# Reviewing an antibody Fv against a Streptomyces PIG-L family deacetylase

This site on a Streptomyces PIG-L family deacetylase poses a mixed chemical problem. Its loops and strands present aromatic rings, prolines and a leucine alongside glycine backbone and charged arginines. A binder has to cover the nonpolar surface while leaving polar groups a partner or access to water.

Target sequence: MAGDGSGRLTVTAIGPSGLGTFARRQTAASGGWGEWQPLFGWSAAAPALAVNADGRLEAFSLSPGGARLNHRWQTSPGGDVHPGGEFGEPGIRLVATPTAALDATGRLHVFAVTVAGRIRRRVQSGPSGGWHPWTAFGDRTVAPVVAGTPAL

Starting Fv: VH: QVQLVQSGAEVKETGESLNISCKVSGNSSTDSFISWVRQMPGNGLEWMGRIFPDDSYINYRPSFQGHVTISADKSTSTAYLQWRSLKASDTAMYYCARETLTWDKSTGKYILFVIWGQGTMVTVSS VL: EIVMTQSPLTLPVTPGAPASISCRSSQSLLNELGNLYLDWYLQKPGQSPQLLIYLASNRASGVPDRFSGSGSGTDFTLKISRVEAEDVGVYYCMQSLETLDFGQGTRLEIK

Predicted complex (target, then binder):
């Protein structure tokens, strides 16, 4: 769940067994809720949400097997959602939906844990802007500790 | 206009290996599962397992896990069902099926569309 | 795994008469959004299965009005108001809430 720059909350959900993802937005800052809208197709979990410095929402969804990370975003605060595209690192499989946070300069950072237990990071090139390539974050392997971590 | 075209009928002996295929043609989306379904002679449909070819995510029905291998080649849009050693009880019709999610605006729901291949008859004699 | 139980397994019907097929699931097929993940398929002799009803009650494109589906939670029914010769085949219910599971099939026969 996240609030956008219009003061409206957005909640995301996933269907059983990855049967599609969808979102619901408030109709006003303190109002009721709009209709459910489709967000991503087959997915491993409910999409992650983050808010840009300019109030636009960013959404991220992991494919069922974790090999593809999909990305959609609002084209304006509270506006339409771009169809999106691939956001993940080619050839890299993730254990869970990434997390994202805004830094003090107004840039979003996206953090992902690979199946090998490594942390990868992608950072906006400017506030509410495009994205730099994925890079390593830290120099240690972490245990992939998330709900839905594969039992291997 | 999506079609699933399966490999031809097979006549095999017990202990032989086999690989049958399911090619997705037409305007294909990578956001789909491909399922395998068995129909033994005179019997109903049995779901065996599925693969998400885009990331090779596989689910098996527990009774089939270890007895068959499901795989896919994303570059050729082809899914496979494989046996290392066939048994007489593997005699059956095998269907592939493509599972696609489509948002139905009129109901506000995702619909699971399933498109079936024509089937591959496998006959295993002892 | 969801066990799907159909009855009857064989259904002899006089042409023009109504027919009714039951399907029961071992757990609810209702999701939190109010969807019933139960589909009905017809497999005509020598053919692949073809969709008749999706989400318990919606007719697929090209399916005649004489077919209707209903149900709630774990109990589902397919009805044919007037059986025609072309309706011969095996009817399957299928759950799609959690992977796929099929009922045993109901063979509809003209007597």
């Amino acid at each position: 769940m996240a609030g956008d720059g219009s003061g409206r909350l957005t909640v995301t959900a996933i269907g059983p067994s990855g049967l599609g993802t969808f979102a619901r937005r408030q109709t006003a800052a303190s109002g009721g809720w709009g209709e459910w809208q489709p967000l991503f197709g087959w997915s491993a979990a409910a999409p992650a949400l983050a808010v840009n410095a300019d109030g636009r929402l960013e959404a991220f969804s992991l494919s069922p097997g974790g090999a593809r990370l999909n990305h959609r975003w609002q084209t304006s605060p509270g506006g339409d959602v771009h169809p999106g595209g691939e956001f993940g690192e080619p050839g890299i499989r993730l254990v869970a939906t990434p997390t994202a946070a805004l830094d003090a300069t107004g840039r979003l950072h996206v953090f992902a844990v690979t199946v090998a237990g490594r942390i990868r990071r992608r950072v906006q090139s400017g506030p509410s802007g495009g994205w730099h390539p994925w890079t390593a974050f830290g120099d240690r392997t972490v245990a992939p500790v998330v709900a839905g971590t594969p039992a291997l | 206009q999506v079609q699933l075209v399966q490999s031809g009928a097979e006549v095999k002996e017990t202990g032989e290996s086999l690989n049958i295929s399911c090619k997705v043609s037409g305007n294909s989306s990578t956001d789909s599962f491909i399922s395998w379904v068995r129909q033994m002679p005179g019997n109903g449909l049995e779901w065996m397992g599925r693969i998400f070819p885009d990331d090779s995510y596989i689910n098996y029905r527990p009774s089939f896990q270890g007895h068959v291998t499901i795989s896919a080649d994303k570059s050729t849009s082809t899914a496979y069902l494989q046996w290392r050693s066939l048994k007489a009880s593997d005699t059956a019709m095998y269907y592939c099926a493509r599972e696609t999610l489509t948002w139905d605006k009129s109901t506000g729901k995702y619909i699971l569309f399933v498109i079936w291949g024509q089937g591959t008859m496998v006959t295993v004699s002892s | 795994e969801i066990v799907m139980t159909q009855s009857p397994l064989t259904l002899p019907v006089t042409p023009g008469a109504p027919a009714s097929i039951s399907c029961r699931s071992s757990q609810s097929l209702l999701n939190e959004l109010g969807n019933l993940y139960l589909d009905w398929y017809l497999q005509k002799p020598g053919q692949s299965p073809q969709l008749l009803i999706y989400l318990a009650s919606n007719r697929a494109s090209g399916v005649p009005d004489r077919f209707s589906g209903s149900g709630s939670g774990t109990d589902f029914t397919l009805k044919i108001s007037r059986v025609e010769a072309e309706d011969v085949g095996v009817y399957y219910c299928m759950q799609s809430l959690e992977t796929l599971d099929f009922g045993q099939g109901t063979r509809l026969e003209i007597k």

All structures and binding outcomes here are computed, and none is measured. Numbering is sequential along each chain, and binder residues are marked heavy or light. Each step is made on, and compared with, the working design, meaning the best so far.

## Light p.Asn58Tyr

Once light p.Asn58Tyr is introduced, the Fv becomes a tighter predicted binder. Neither side chain at this CDR-L2 position makes steady target contact, and light Asn31 loses its packing against target Pro16, so the contacts do not explain the gain. The mutation is carried forward.

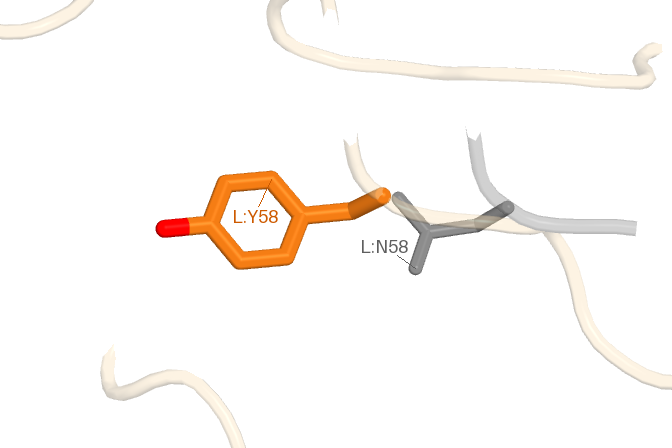
Light p.Asn58Tyr, with the old side chain gray and the new one orange; target residues, blue in close-ups, are too distant to appear here. The close-ups each come from a single predicted structure, whose polar contacts are dashed; the discussion ignores those that don't recur across predictions.

## Heavy p.Phe52Lys and p.Asp54Thr, light p.Thr99Ile

With heavy p.Phe52Lys, heavy p.Asp54Thr and light p.Thr99Ile, the modelled complex seems far more loosely bound, and no reliable pose emerges. Previously, heavy Phe52 rests on target Trp42 and Pro64, heavy Asp54 pairs with target Arg68, and the light Thr99 backbone hydrogen-bonds to target Ser17. Placing lysine against nonpolar rings may be costly, but its effect is not isolated.

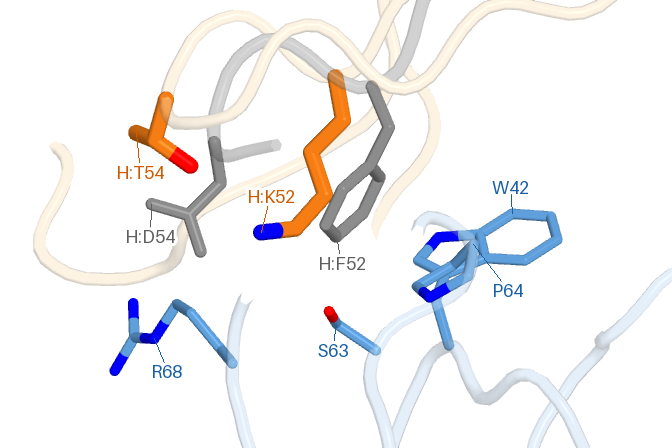
Heavy p.Phe52Lys and p.Asp54Thr, laid onto the earlier pose beside target Trp42, Pro64 and Arg68.

## Heavy p.Ser32Gly

Heavy p.Ser32Gly is predicted to destabilize the complex. Both residues only graze target Trp42, but heavy Asp31 and Glu99 lose their contacts with it. Glycine's extra backbone freedom may unsettle CDR-H1 and its surroundings.

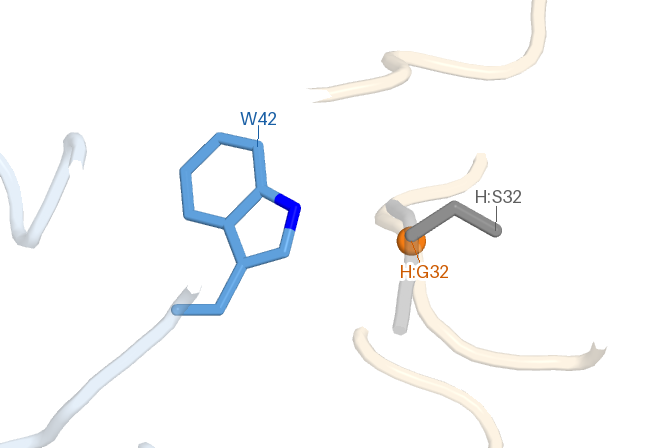
Heavy p.Ser32Gly beside target Trp42.

## Heavy p.Asp31Glu, p.Phe52Val and p.Leu101Tyr

In this step, heavy p.Asp31Glu, p.Phe52Val and p.Leu101Tyr render the modelled Fv far less sticky toward the target. All three original residues touch target Trp42, and the variant cannot be placed with confidence. Lengthening one side chain, shrinking another and enlarging the third plausibly spoils the fit around that ring.

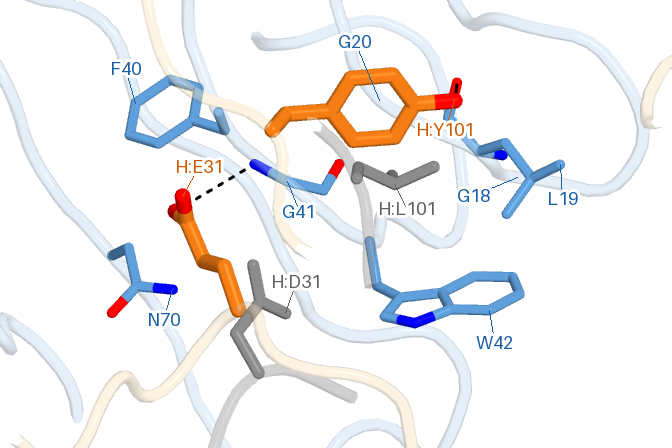
Heavy p.Leu101Tyr and p.Asp31Glu near target Leu19, Gly41 and Trp42.

## Heavy p.Trp103Met

As a result of heavy p.Trp103Met, predicted affinity falls. The CDR-H3 tryptophan spans target Phe22, Trp36, Gln37 and Pro38, whereas methionine finds no lasting contact. Heavy Asp31 and Glu99 also release target Trp42. A thin, flexible chain apparently cannot replace the broad indole face.

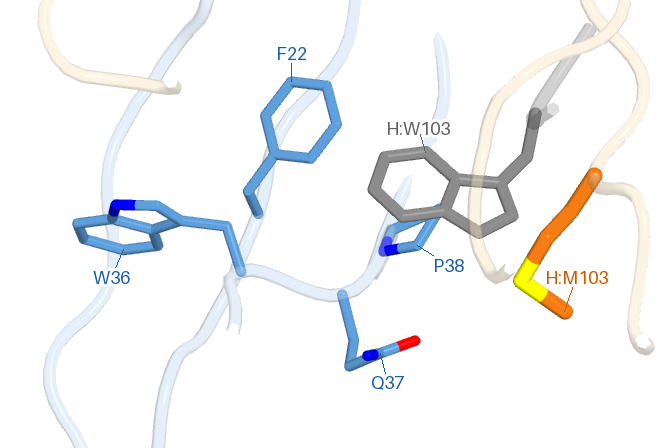
Heavy p.Trp103Met with target Phe22, Trp36, Gln37 and Pro38.

## Heavy p.Ser32Gly and p.Phe33Lys, light p.Glu32Tyr

Once heavy p.Ser32Gly, heavy p.Phe33Lys and light p.Glu32Tyr are introduced, predicted binding becomes far weaker, with no dependable pose. Lysine replaces a ring lying against target Trp42 and Pro64, which probably compounds the glycine penalty already seen. Light Glu32 has no steady contact to lose, and its contribution is unknown.

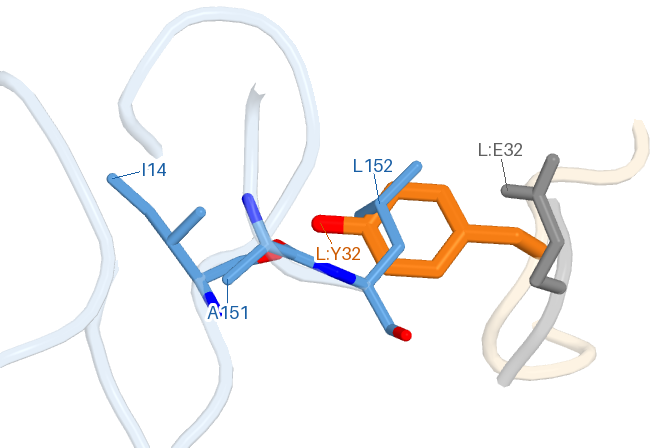
Light p.Glu32Tyr, laid onto the earlier pose near target Ile14, Ala151 and Leu152.

## Heavy p.Leu101Val, light p.Leu33Trp and p.Ser96Met

With heavy p.Leu101Val, light p.Leu33Trp and light p.Ser96Met, the computed complex seems more loosely bound. Heavy Val101 retains target Leu19, Gly41 and Trp42, while light Met96, like serine, only brushes target Leu19. Light Trp33 keeps target Phe22 and Trp36 and adds Ala13 and Gly15. However, heavy Asp31 leaves target Trp42, and heavy Asp54 stops packing against target Arg68. Wider coverage in one place need not improve the whole interface.

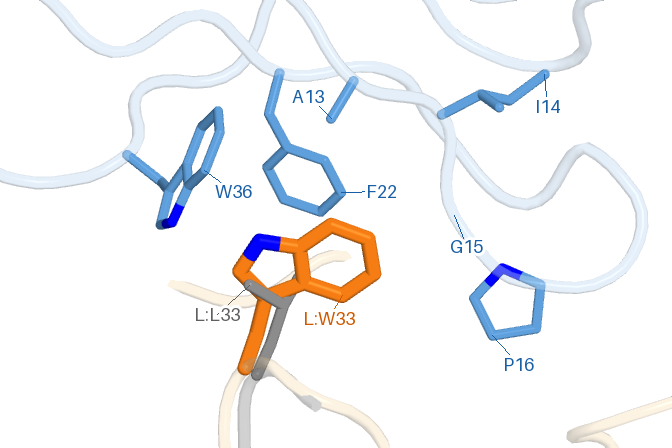
Light p.Leu33Trp near target Ala13, Gly15, Phe22 and Trp36, with the old binder laid onto the new pose.

## Heavy p.Phe52Met and p.Tyr110Phe, light p.Leu97Ile

The predicted outcome of heavy p.Phe52Met, heavy p.Tyr110Phe and light p.Leu97Ile is a less stable complex. Heavy Met52 and light Ile97 keep their predecessors' partners. Heavy Phe110 still packs, but without the hydroxyl it loses hydrogen bonds to the target backbone at Thr21 and Phe40.

Heavy Asp31 and Asp55 gain salt bridges to target Arg68 and Arg93, respectively, while heavy Asp31 leaves target Trp42 and heavy Phe33 leaves target Pro64. The new charge pairs apparently fail to offset the losses.

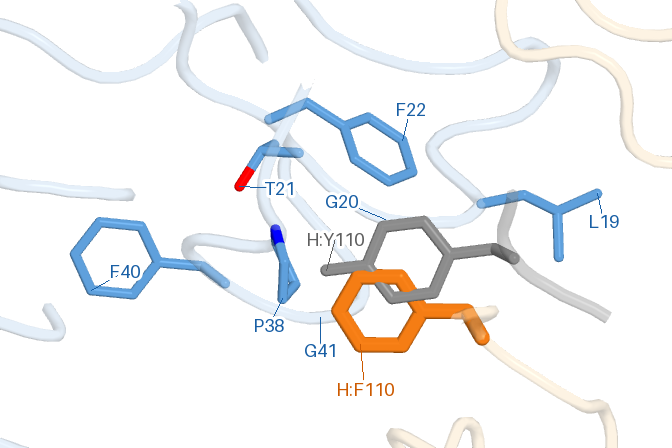
Heavy p.Tyr110Phe among target Thr21, Phe22, Pro38 and Phe40.

## Heavy p.Asp31Thr, p.Glu99Asp and p.Leu112Phe

Together, heavy p.Asp31Thr, p.Glu99Asp and p.Leu112Phe render the Fv far less sticky in the prediction, leaving its placement uncertain. Each original residue contacts target Trp42, and heavy Leu112 also meets target Leu19. Crowding by phenylalanine or disturbed hydrogen bonding could be responsible.

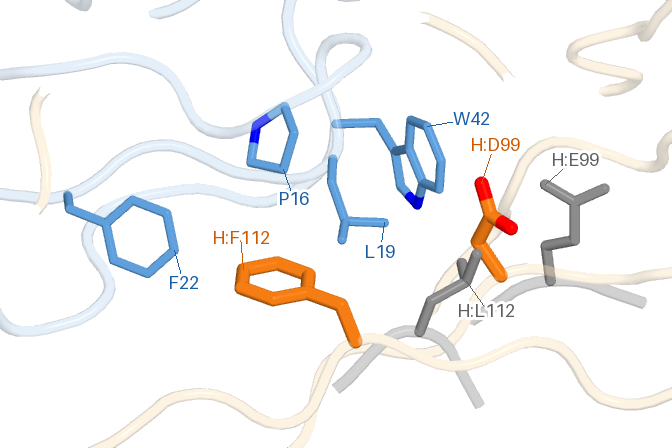
Heavy p.Leu112Phe and p.Glu99Asp near target Leu19 and Trp42.

## Heavy p.Tyr57Thr

As a result of heavy p.Tyr57Thr, much predicted affinity is lost, and no convincing pose remains. The CDR-H2 tyrosine lies against target Pro64 and Gly65. A flat ring suits proline and exposed backbone, and threonine is probably too short to cover them.

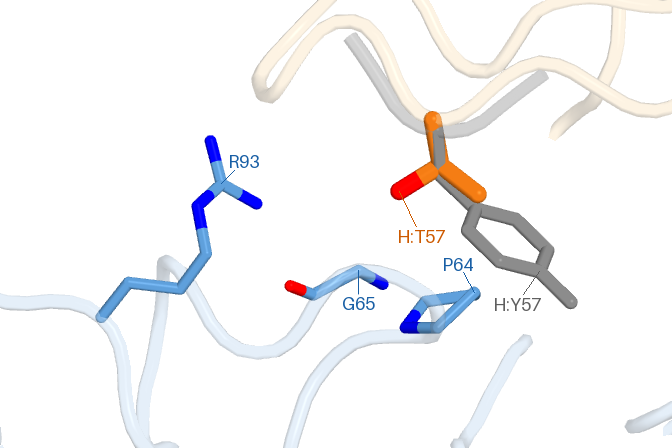
Heavy p.Tyr57Thr, laid onto the earlier pose beside target Pro64, Gly65 and Arg93.

## Heavy p.Phe33Val and p.Leu101Trp, light p.Glu32His

Once heavy p.Phe33Val, heavy p.Leu101Trp and light p.Glu32His are introduced, the Fv becomes a far weaker predicted binder without a trustworthy pose. The heavy mutations remove a ring from target Trp42 and Pro64 and add bulk beside target Leu19 and Gly41. Either could upset packing, and a contribution from light position 32, previously out of steady contact, cannot be excluded.

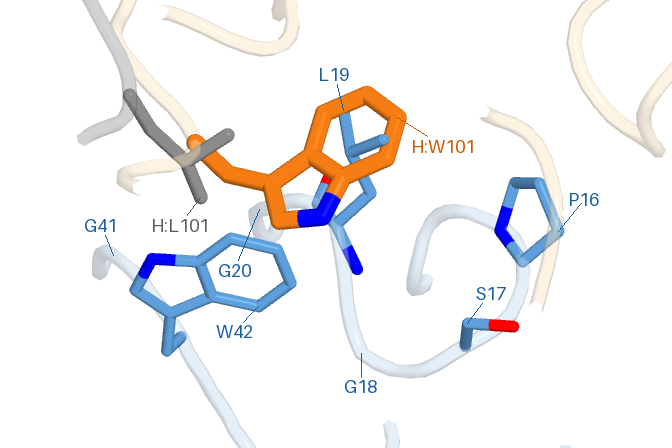
Heavy p.Leu101Trp, laid onto the earlier pose near target Leu19, Gly41 and Trp42.

## Heavy p.Ser32Leu and p.Asp54Arg, light p.Glu32Lys

With heavy p.Ser32Leu, heavy p.Asp54Arg and light p.Glu32Lys, the modelled complex seems far looser and its geometry is unresolved. Reversing the charge at heavy position 54 may turn a salt bridge with target Arg68 into repulsion. The leucine near target Trp42 or the light-chain charge reversal could also contribute.

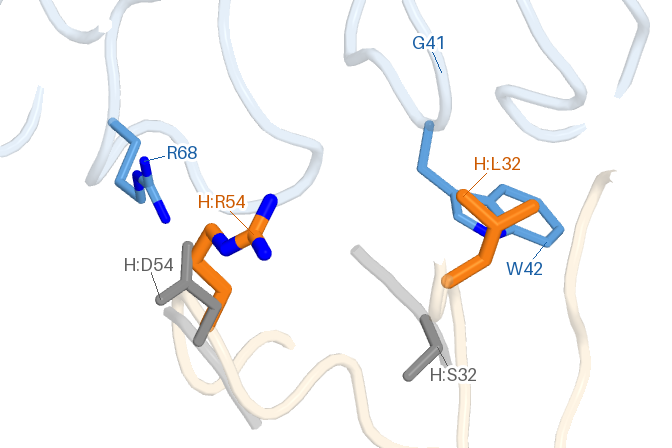
Heavy p.Asp54Arg and p.Ser32Leu, laid onto the earlier pose near target Trp42 and Arg68.

## Heavy p.Val114Ile

Heavy p.Val114Ile is predicted to stabilize the complex. Neither residue steadily touches the target, so contacts offer no explanation, although the extra carbon might support CDR-H3 internally. It joins light p.Asn58Tyr in the working design.

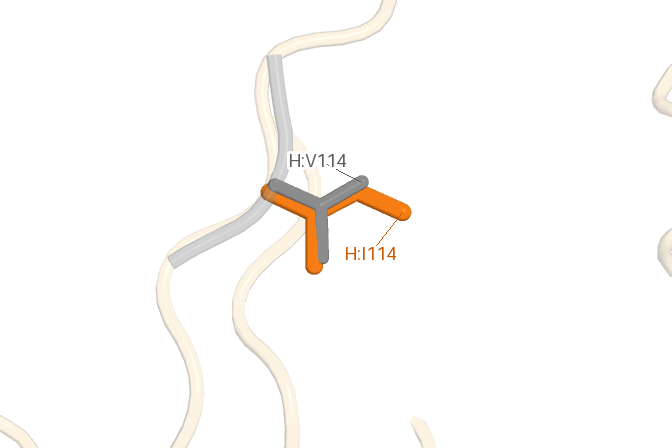
Heavy p.Val114Ile, with no target residue near enough to draw.

## Heavy p.Asp54Ile, p.Leu101Pro and p.Tyr110Phe

Here, heavy p.Asp54Ile, p.Leu101Pro and p.Tyr110Phe render the modelled Fv stickier toward the target. Heavy Ile54 still lies against target Arg68, while the salt bridge passes to heavy Asp31, which leaves target Trp42. Heavy Pro101 retains target Leu19, Gly41 and Trp42 and may stiffen CDR-H3. Heavy Phe110 keeps the ring contacts without the hydrogen bonds, and light Thr99 loses its bond to target Ser17.

All three are carried forward, with no individual credit. Heavy Phe110 and the loss of contact between heavy Asp31 and target Trp42 also occur in an earlier setback, so neither alone decides the outcome.

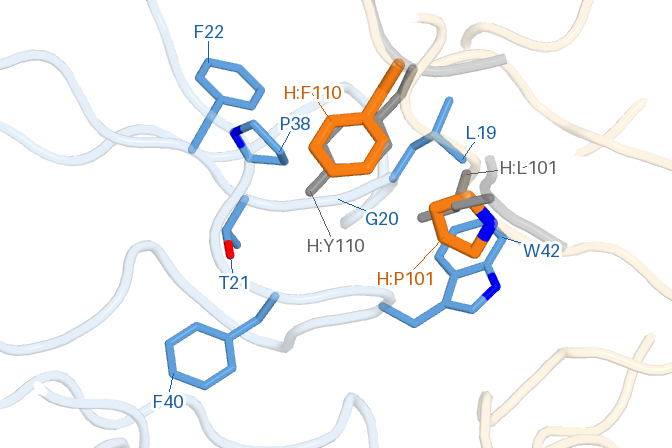
Heavy p.Tyr110Phe and p.Leu101Pro among target Leu19, Phe22, Pro38 and Trp42.

## Heavy p.Pro101Lys

As a result of heavy p.Pro101Lys, predicted affinity drops sharply, and the Fv has no reliable placement. Proline's partners, target Leu19, Gly41 and Trp42, offer no countercharge, so burying lysine is probably expensive. Any stiffening from proline also disappears.

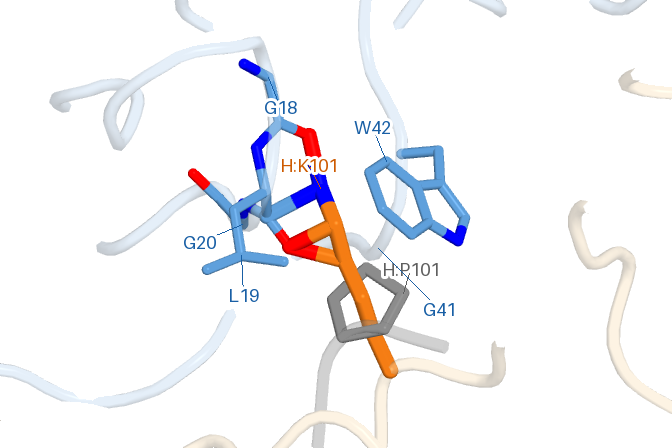
Heavy p.Pro101Lys near target Leu19, Gly41 and Trp42.

## Heavy p.Thr100Ser

Once heavy p.Thr100Ser is introduced, predicted binding becomes far weaker. Both residues merely skim target Trp42, yet heavy Trp103, heavy Phe110 and light Leu33 lose contact with target Pro38, Gly20 and Phe22, respectively. Threonine's methyl branch may help hold CDR-H3 in shape.

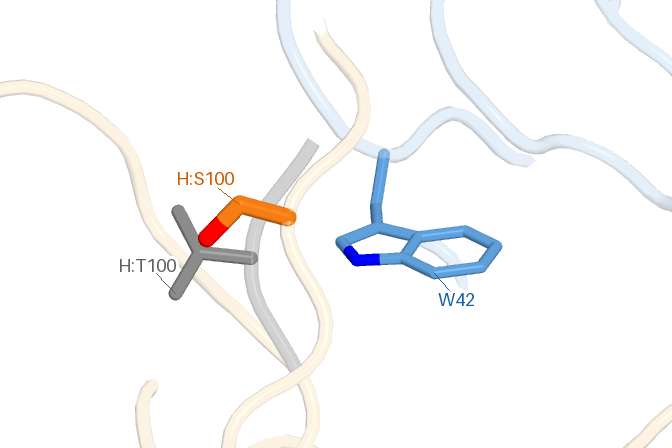
Heavy p.Thr100Ser beside target Trp42.

## Heavy p.Tyr57Val

With heavy p.Tyr57Val, the computed complex seems far more loosely bound. Valine scarcely reaches target Pro64 and Gly65, heavy Phe33 loses target Pro64, and heavy Asp55 loses its hydrogen bond to the target Gly66 backbone. Since polar threonine and nonpolar valine both fare badly, the ring's reach is the likely requirement.

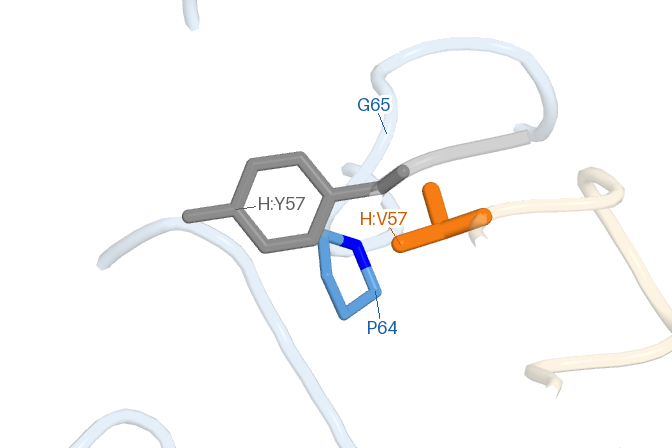
Heavy p.Tyr57Val beside target Pro64 and Gly65.

## The resulting design

The best design carries light p.Asn58Tyr with heavy p.Asp54Ile, p.Leu101Pro, p.Tyr110Phe and p.Val114Ile. Its predicted binding is far better than the starting Fv's, and its interface is modelled confidently.

Final Fv: VH: QVQLVQSGAEVKETGESLNISCKVSGNSSTDSFISWVRQMPGNGLEWMGRIFPIDSYINYRPSFQGHVTISADKSTSTAYLQWRSLKASDTAMYYCARETPTWDKSTGKFILFIIWGQGTMVTVSS VL: EIVMTQSPLTLPVTPGAPASISCRSSQSLLNELGNLYLDWYLQKPGQSPQLLIYLASYRASGVPDRFSGSGSGTDFTLKISRVEAEDVGVYYCMQSLETLDFGQGTRLEIK

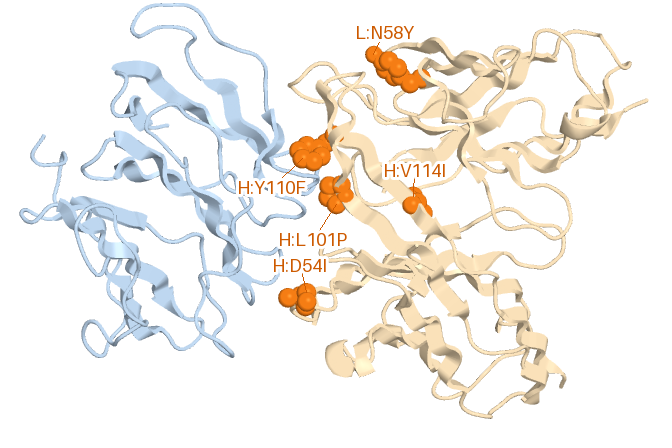
The whole final complex, with the target pale blue, the binder pale orange and side chains that differ from the start as orange spheres.

## What this target wants from a binder

The predictions favor broad rings over the target's nonpolar surface. Single mutations support keeping heavy Tyr57 on target Pro64 and Gly65, and heavy Trp103 on target Trp36 to Pro38. Heavy Phe33 and Phe52, against target Trp42 and Pro64, also look worth keeping, though that evidence comes from combined mutations. Heavy Phe110 covers target Gly20 to Phe22 and Pro38 without a hydroxyl.

Around target Leu19 and Trp42, the favored designs use proline or leucine at heavy 101 and leucine at heavy 112. Light Leu33, Tyr37 and Leu97 extend the nonpolar cover. Heavy Asp55 hydrogen-bonds to the target loop from Ser63 to Gly66, and target Arg68 takes an acidic partner from heavy 31 or 54.

The predictions also favor heavy Ser32, Thr100 and Ile114 and light Tyr58, despite little or no direct contact. They argue against shrinking heavy Tyr57 or Trp103 and against lysine at heavy 101. More tentatively, because other mutations accompany them, they disfavor large aromatics at heavy 101 and positive charge at heavy 33, 52 or 54.